# Shaping a minibinder against a DUF4240 protein

Our target is a DUF4240 domain-containing protein from Nonomuraea.

Target sequence: MDIDGFWELVERSGRETDSRPARSAWLEDHLSGLTAEEIVDYQTWFTVCANRGCSWDMYAVFWTVTGFGSSDGFEYFVNWLISLGRDTFEKIADCPDRILELPEIQRLFELARTFSHERTSRSRNGRFHLKRVTHTRREFWPREDSPDFESFAYVTFDPYRQATGLEPDSLGDAVRAKGVHGKFPFLSYHAAPDGEEWDFGDKDEFIRRLPRLARHYGVTD

Starting binder: MPTYEELVKLKKIAEAAMKIAKENPGKSLDEVVEIAENYAKENYLKGDEDLSEFIRHPIEYVRYYRR

The two are predicted to dock like this:
């Protein structure tokens, strides 16, 4: 299976299903019909794509979009980007600052803004002018809209076990034998995100590295 | 949606919580969470700021995603 075959399966799974559980089941079923080598090839290309999404600029995008921070959450965010298909994934991996162009992201920001406005309007009674309350909790977004797709990386595990009789941990060994080393989780001292580490809490760095997102948040010199 | 200043506070709280977890490997997750909550309240909640829900989110990540 080459990279075109990988993306065909990823994209077809999204077109032929209407939920994340159904999509995962669809991929598991189709991968179970493949050889062990083809299953390893799929996981290898998934890892290559995940590594391409593992950059410090993307980490800052993840933080500023979601308001949550961990290496696991960042990995799940990149899995979600892969699930959006080849053209979208490559566009955002090559320039993470273009994240605002995604309809999926625009929807998440509209949902958050709507919640903030409702909170303010409820607080006018009794001369209590409460400060604006913003919720950035994961439960704020519907499950299917949430930009985290942990299980998308696991669809090879049962097919690989069926094809080989081996535990899923040995699938990682097979991928490494192909010369591909996963960067996730990047808190390991064996891997680091691409590019120079920087902090979006530094306004000058934020404006310089992610000018579109900085403008969206009203961050100016 | 949080303001830029709220996002920066959330990130600092999350980084402090992860640092506390890393520096206290012999403590339970509950003990680490309590230390992190007290640190966040002392250092990042000022007066009338209502960030209590935000404090829970970053610190709950330590509880469920400690690595």
């Amino acid at each position: 299976m080459d990279i075109d075959g990988f993306w065909e399966l990823v994209e077809r799974s999204g077109r032929e299903t209407d939920s994340r559980p159904a999509r995962s089941a669809w991929l598991e079923d189709h991968l179970s019909g493949l050889t062990a080598e083809e299953i390893v090839d799929y996981q290898t290309w998934f890892t290559v794509c995940a590594n391409r999404g593992c950059s410090w600029d993307m980490y800052a995008v993840f933080w500023t979009v979601t308001g949550f921070g961990s290496s696991d959450g960042f990995e799940y965010f990149v899995n979600w980007l892969i699930s959006l298909g080849r053209d979208t994934f490559e566009k955002i991996a090559d320039c993470p600052d273009r994240i605002l162009e995604l309809p999926e992201i625009q929807r998440l920001f509209e949902l958050a803004r709507t919640f903030s406005h409702e909170r303010t309007s409820r607080s006018r009674n009794g001369r209590f002018h409460l400060k604006r309350v913003t919720h950035t909790r994961r439960e704020f977004w519907p499950r299917e809209d949430s930009p985290d797709f942990e299980s998308f990386a696991y669809v090879t595990f049962d097919p690989y076990r069926q094809a080989t009789g081996l535990e899923p941990d040995s699938l990682g060994d097979a991928v490494r034998a192909k010369g591909v080393h996963g960067k996730f989780p990047f808190l390991s001292y064996h891997a680091a995100p691409d590019g120079e580490e920087w902090d979006f809490g530094d306004k000058d760095e934020f404006i310089r590295r992610l000018p579109r997102l900085a403008r969206h948040y009203g961050v100016t010199d | 949606m949080p303001t830029y200043e709220e996002l920066v506070k959330l990130k600092k709280i999350a980084e402090a919580a992860m640092k506390i977890a890393k520096e206290n490997p012999g403590k339970s997750l509950d003990e680490v969470v309590e230390i992190a909550e007290n640190y966040a309240k002392e250092n990042y909640l000022k007066g009338d700021e209502d960030l209590s829900e935000f404090i829970r989110h970053p610190i709950e990540y330590v509880r469920y995603y400690r690595r």

Every structure and binding effect here is a computer model's prediction, and none has been measured.

## The first helix

We begin with two swaps in the binder's first helix, E5Q and A14V. E5 grazes target K203, and A14 rests on target W63. This mutant is expected to leave binding about as it is, so we keep the starting design. The binder shifts: V14 reaches target F68 as well as W63, but binder Y61 loses target G69. Perhaps gain and loss cancel.

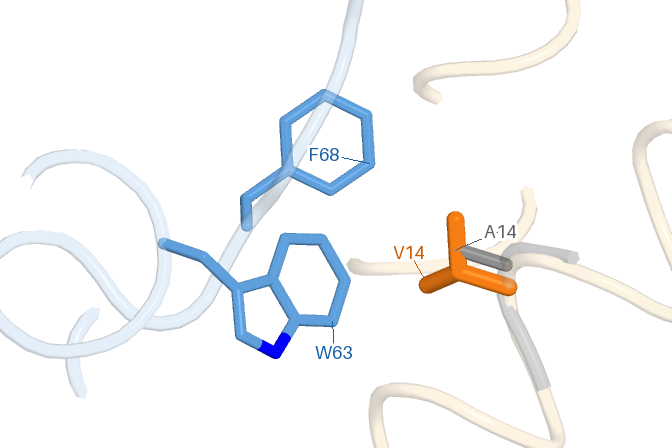
A14V beside target W63 and F68, with the old side chain gray, the new one orange and target residues blue. Here and below, any dashes link polar atoms that lie close in one sampled model; some don't hold up in repeat predictions, and the text doesn't count them.

Next come T3W and L7W. T3 has no steady partner, while L7 nestles against target T64, F200 and Y217. The predicted change in binding is a large decrease. The model cannot place this mutant with confidence. Tryptophan may overfill the space around L7, though we cannot separate the swaps.

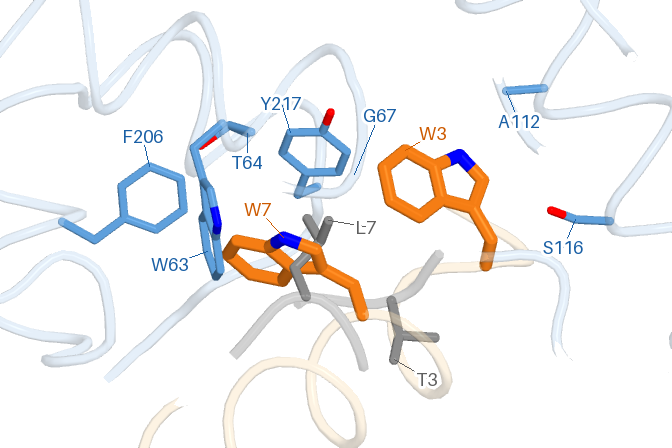
L7W and T3W, with target residues including W63, T64 and Y217.

## The third helix and target residues 68 to 72

Now consider P58Y and Y61E. P58 makes no lasting contact, and Y61 lies against target G69 and S70. This form is predicted to grip the target much more tightly, and it becomes our working design.

In a shifted pose, Y58 covers target F68 and G69 and hydrogen-bonds to the G69 backbone. E61 sits on target S70 and S71 and bonds to the S71 backbone, despite the like charge of target D72 nearby. Binder H57 gains target S70, and binder Y65 gains a hydrogen bond to D72. Glycine and serine leave backbone accessible, which probably suits these polar partners. Removing proline may also steady the helix.

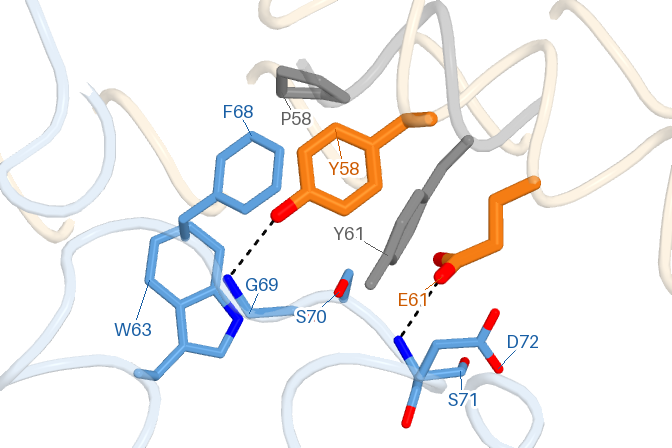
Y61E and P58Y near target F68 through D72, with the old binder laid onto the new pose.

We follow with V8I and E61F. V8 touches target F200 and G201, and E61 holds that backbone bond to target S71. The modelled complex binds far less tightly than the working design, and no reliable pose emerges. Phenylalanine's side chain cannot hydrogen-bond, which may matter, but isoleucine could also crowd position 8.

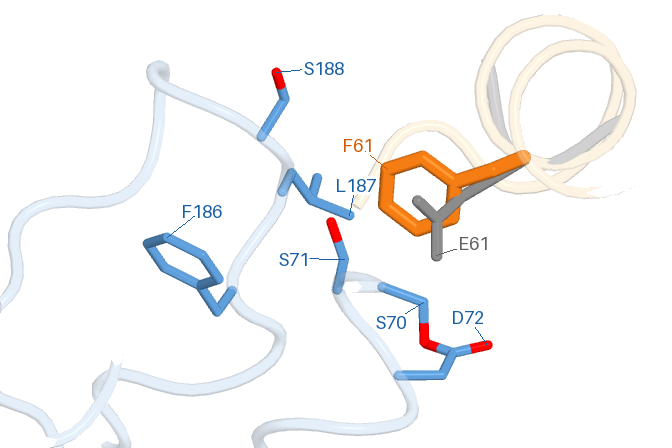
E61F near target S70, S71 and D72, with the mutant laid onto the earlier pose.

Take D48M and F54L. D48, in a loop, brushes target R132, while F54 leans on target F68. With these swaps, the predicted complex seems more loosely bound. The pose shifts, M48 has no steady partner, and L54 still meets F68. Leucine may cover that ring less well, or the loop may prefer aspartate.

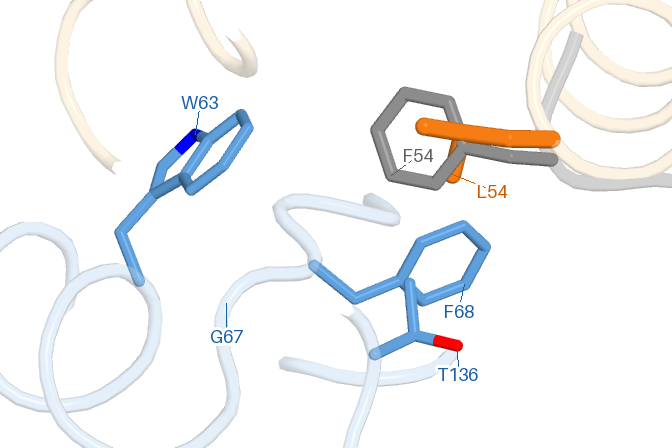
F54L with target F68 and nearby W63, G67 and T136.

## The amino terminus and the third helix

We turn to M1F and E6Q. M1 lies on target F109, and E6 has no regular contact. The computed effect on binding is roughly neutral, and the working design stays. As the binder shifts, F1 spreads across target residues including V65, F109, F140 and Y217, while Q6 stays free. Binder P2 trades target R137 for F140. A broader footprint, then, need not bring a predicted gain.

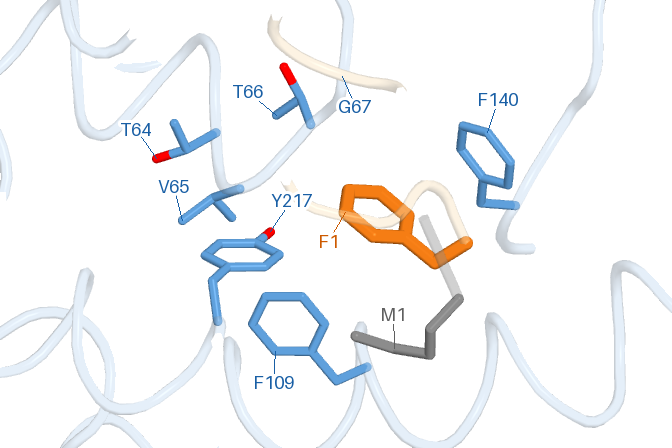
M1F with target residues including V65, F109, F140 and Y217.

Our next mutant carries P2K and E61Y. P2 rests on target R137, and E61 on target S70 and S71. The pair is expected to weaken binding. K2 only skims the target, near the likewise positive R137. Y61 bonds to the backbone of target F186 and L187 instead of S71, and binder Y65 loses L187. Charge repulsion or this rearrangement could be the cost.

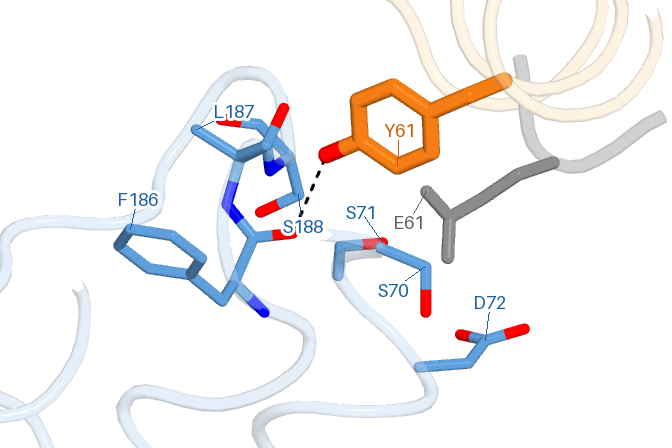
E61Y with target residues including S71, F186 and L187.

Then we have P2L and H57E. P2 again starts on target R137, and H57 touches target F68 and S70. The predicted change in binding is an increase, making this the working design. In the adjusted pose, L2 only brushes the target, while E57 keeps F68 and forms a salt bridge with target R138. Pairing opposite charges is a plausible benefit, but neither swap is tested alone.

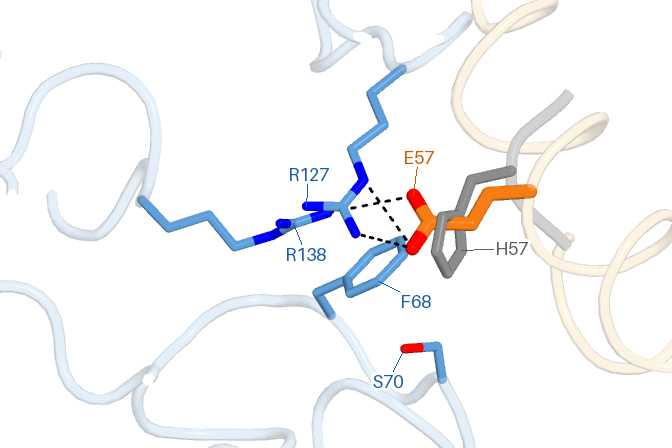
H57E with target F68, S70, R127 and R138.

Now L2N and L7I. L2 grazes target G67, H135, T136 and Y217, and L7 sits against target T64, F200 and Y217. This form is predicted to grip about as tightly, so we keep both leucines. N2 hardly touches the target. I7 retains its partners and adds target W63, though binder M1 loses target F109. Position 7 apparently accepts another hydrophobic side chain of leucine's size.

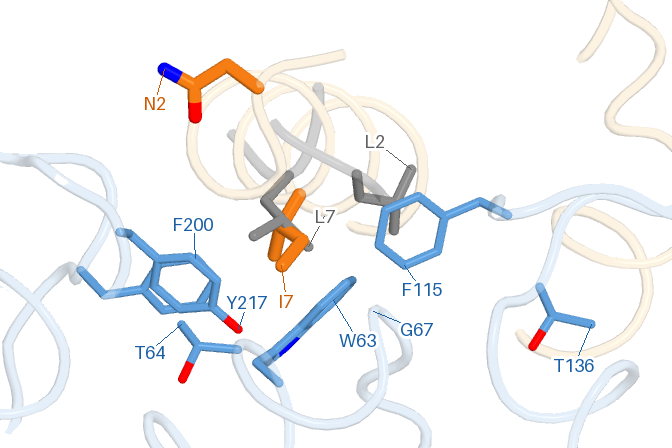
L7I and L2N, with target residues including W63, T64, F200 and Y217.

## The loop before the third helix, and both helices

Consider D50A and E61A. D50 has no steady partner, while E61 now bonds to the backbone of target S71 and D72. The modelled complex binds much less tightly than the working design. A50 stays free, and A61 merely brushes target L187. The pose shifts, and binder Y4 and A14 lose target G201 and W63, respectively. Losing glutamate's hydrogen bonds is a likely cause, though D50 may matter within the binder.

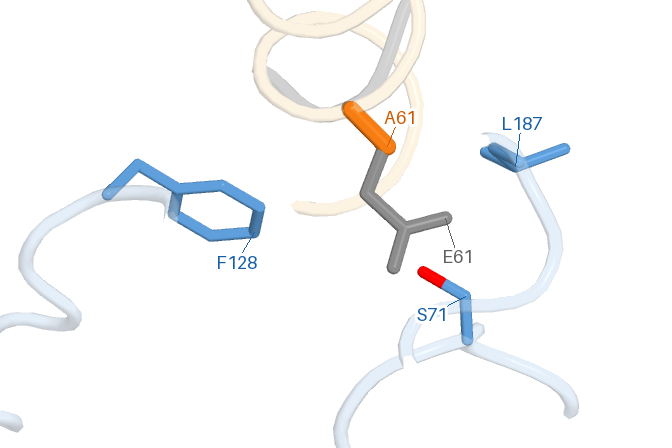
E61A near target S71, F128 and L187, with the old binder laid onto the new pose.

Next are D48E and E53P, at positions with no steady target contact in the working design. With them, the predicted complex seems looser. E48 remains free, P53 grazes target R132, and binder Y4 loses target G201. Proline lacks a backbone amide hydrogen and may disturb the third helix.

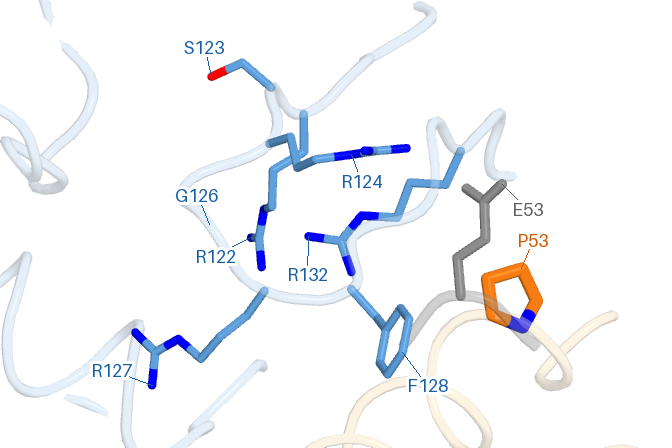
E53P with target residues including R127, F128 and R132.

We move to L10I and D48Y. L10 lies against target W63, and D48 is clear of the target. The computed effect on binding, against the working design, is a reduction. The pose shifts, yet I10 still meets W63 and Y48 finds no partner. The contacts do not explain this result.

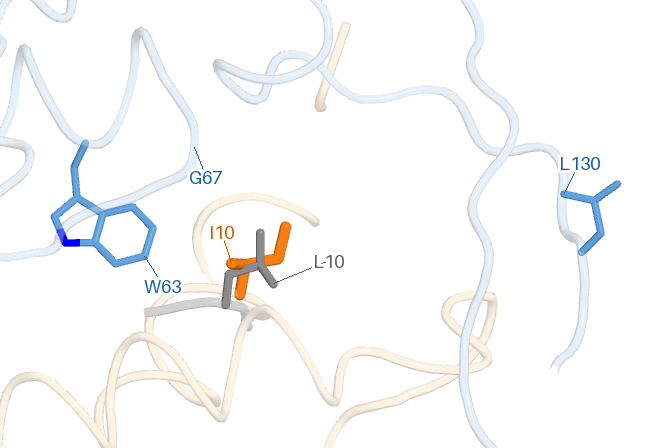
L10I with target W63, G67 and L130.

Now A14L and E49D. A14 sits on target W63, and E49 brushes target R132. These swaps are expected to weaken binding greatly. D49 still brushes R132, but the binder shifts: L14 moves to target F68, and both it and binder L10 are off W63. Valine was tolerated at 14, so leucine may exceed the room available.

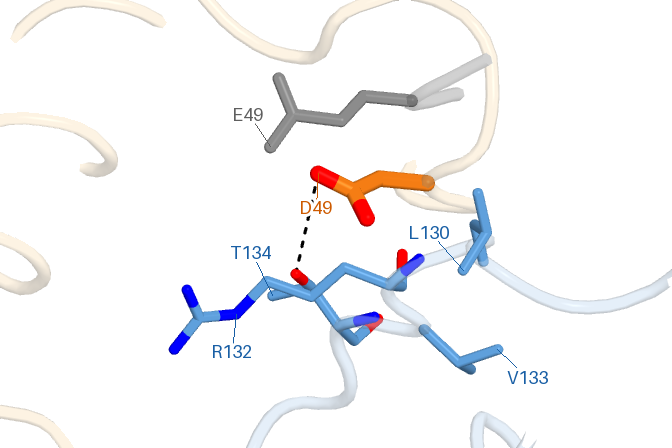
E49D with target L130, R132, V133 and T134.

## Around target F200 and along the third helix

Here we pair L2H with V8M. L2 touches the target lightly, and V8 lies on target F200 and G201. The predicted change in binding is a decrease. H2 makes only glancing contacts, and M8 keeps valine's partners. Binder E5 gains a salt bridge to target K203, but binder Y4 and L7 lose F200, and binder K11 loses its bridge to target D199. The longer methionine may push the helix away.

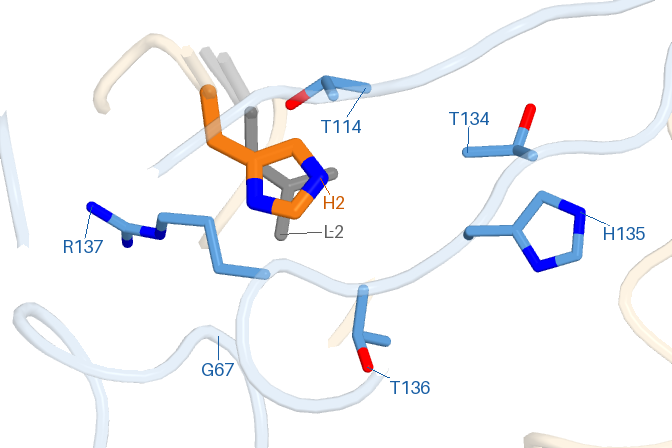
L2H with target residues including G67, H135, T136 and R137.

Take E53Q and E60K, where neither glutamate has a steady target partner. This form is predicted to grip about as tightly, and the working design stays. Neither new side chain engages the target. Interestingly, binder E57 loses its bridge to target R138, which cautions us against treating that bridge as essential.

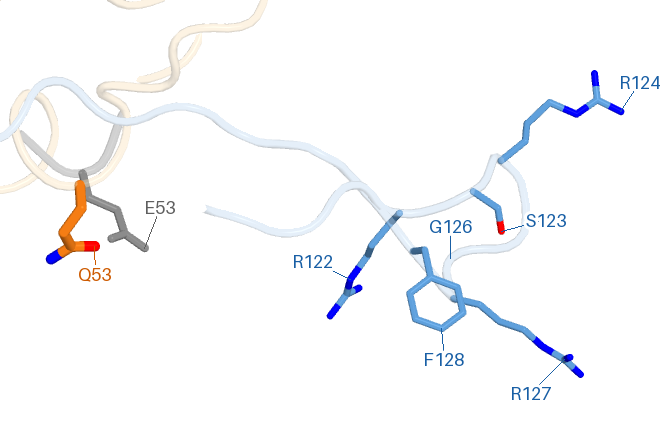
E53Q with target residues including R122, R124 and R127.

Now Y4R and D48W. Y4 hydrogen-bonds to the backbone of target F200 and G201 and also lies against target K203, F206 and V219. D48 has no steady contact. The modelled complex binds far less tightly than the working design, with no dependable pose. Arginine probably suits this site poorly, removing a ring and placing positive charge near K203, though W48 may contribute.

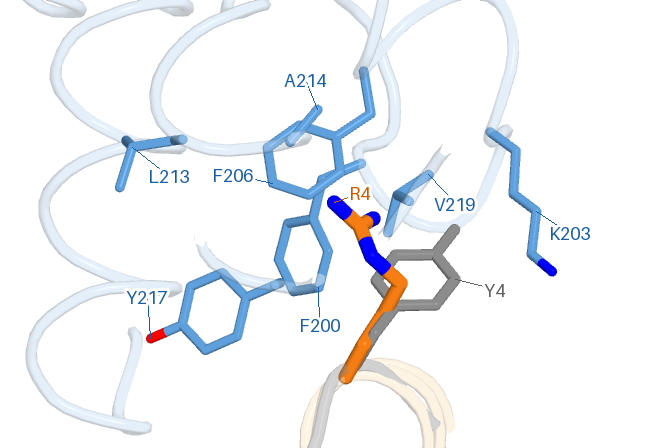
Y4R near target F200, K203, F206 and V219, with the mutant laid onto the earlier pose.

## The whole interface

Our best design carries P58Y, Y61E, P2L and H57E. It has a confidently modelled interface and is predicted to bind far better than the start.

Final binder: MLTYEELVKLKKIAEAAMKIAKENPGKSLDEVVEIAENYAKENYLKGDEDLSEFIREYIEEVRYYRR

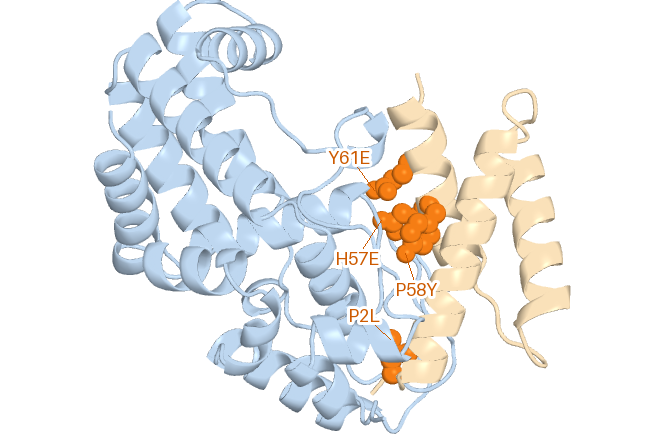
The final complex, with the target pale blue, the binder pale orange and side chains that differ from the start as orange spheres.

So what does this target want? Remember that our swaps all come in pairs, so individual preferences are inferences. On the binder's first helix, the predictions favor tyrosine at 4, leucine or isoleucine at 7 and valine at 8, gathered around target F200. Binder L10 and a small residue at 14 cover target W63, while binder K11 pairs with target D199.

On the third helix, they favor aromatics at 54 and 58 against target F68, and glutamate at 61 against the backbone of target S71 and D72. Binder Y65 bonds to D72, and glutamate at 57 may help near target R138.

The predictions argue against extra bulk at binder positions 7 and 8, leucine at 14, proline at 53, and replacing Y4 or E61. Every mutant replacing D48 also fares worse, although that residue hardly meets the target. Above all, they favor snug hydrophobic contacts on the first helix and hydrogen bonds from the third helix to the target's backbone.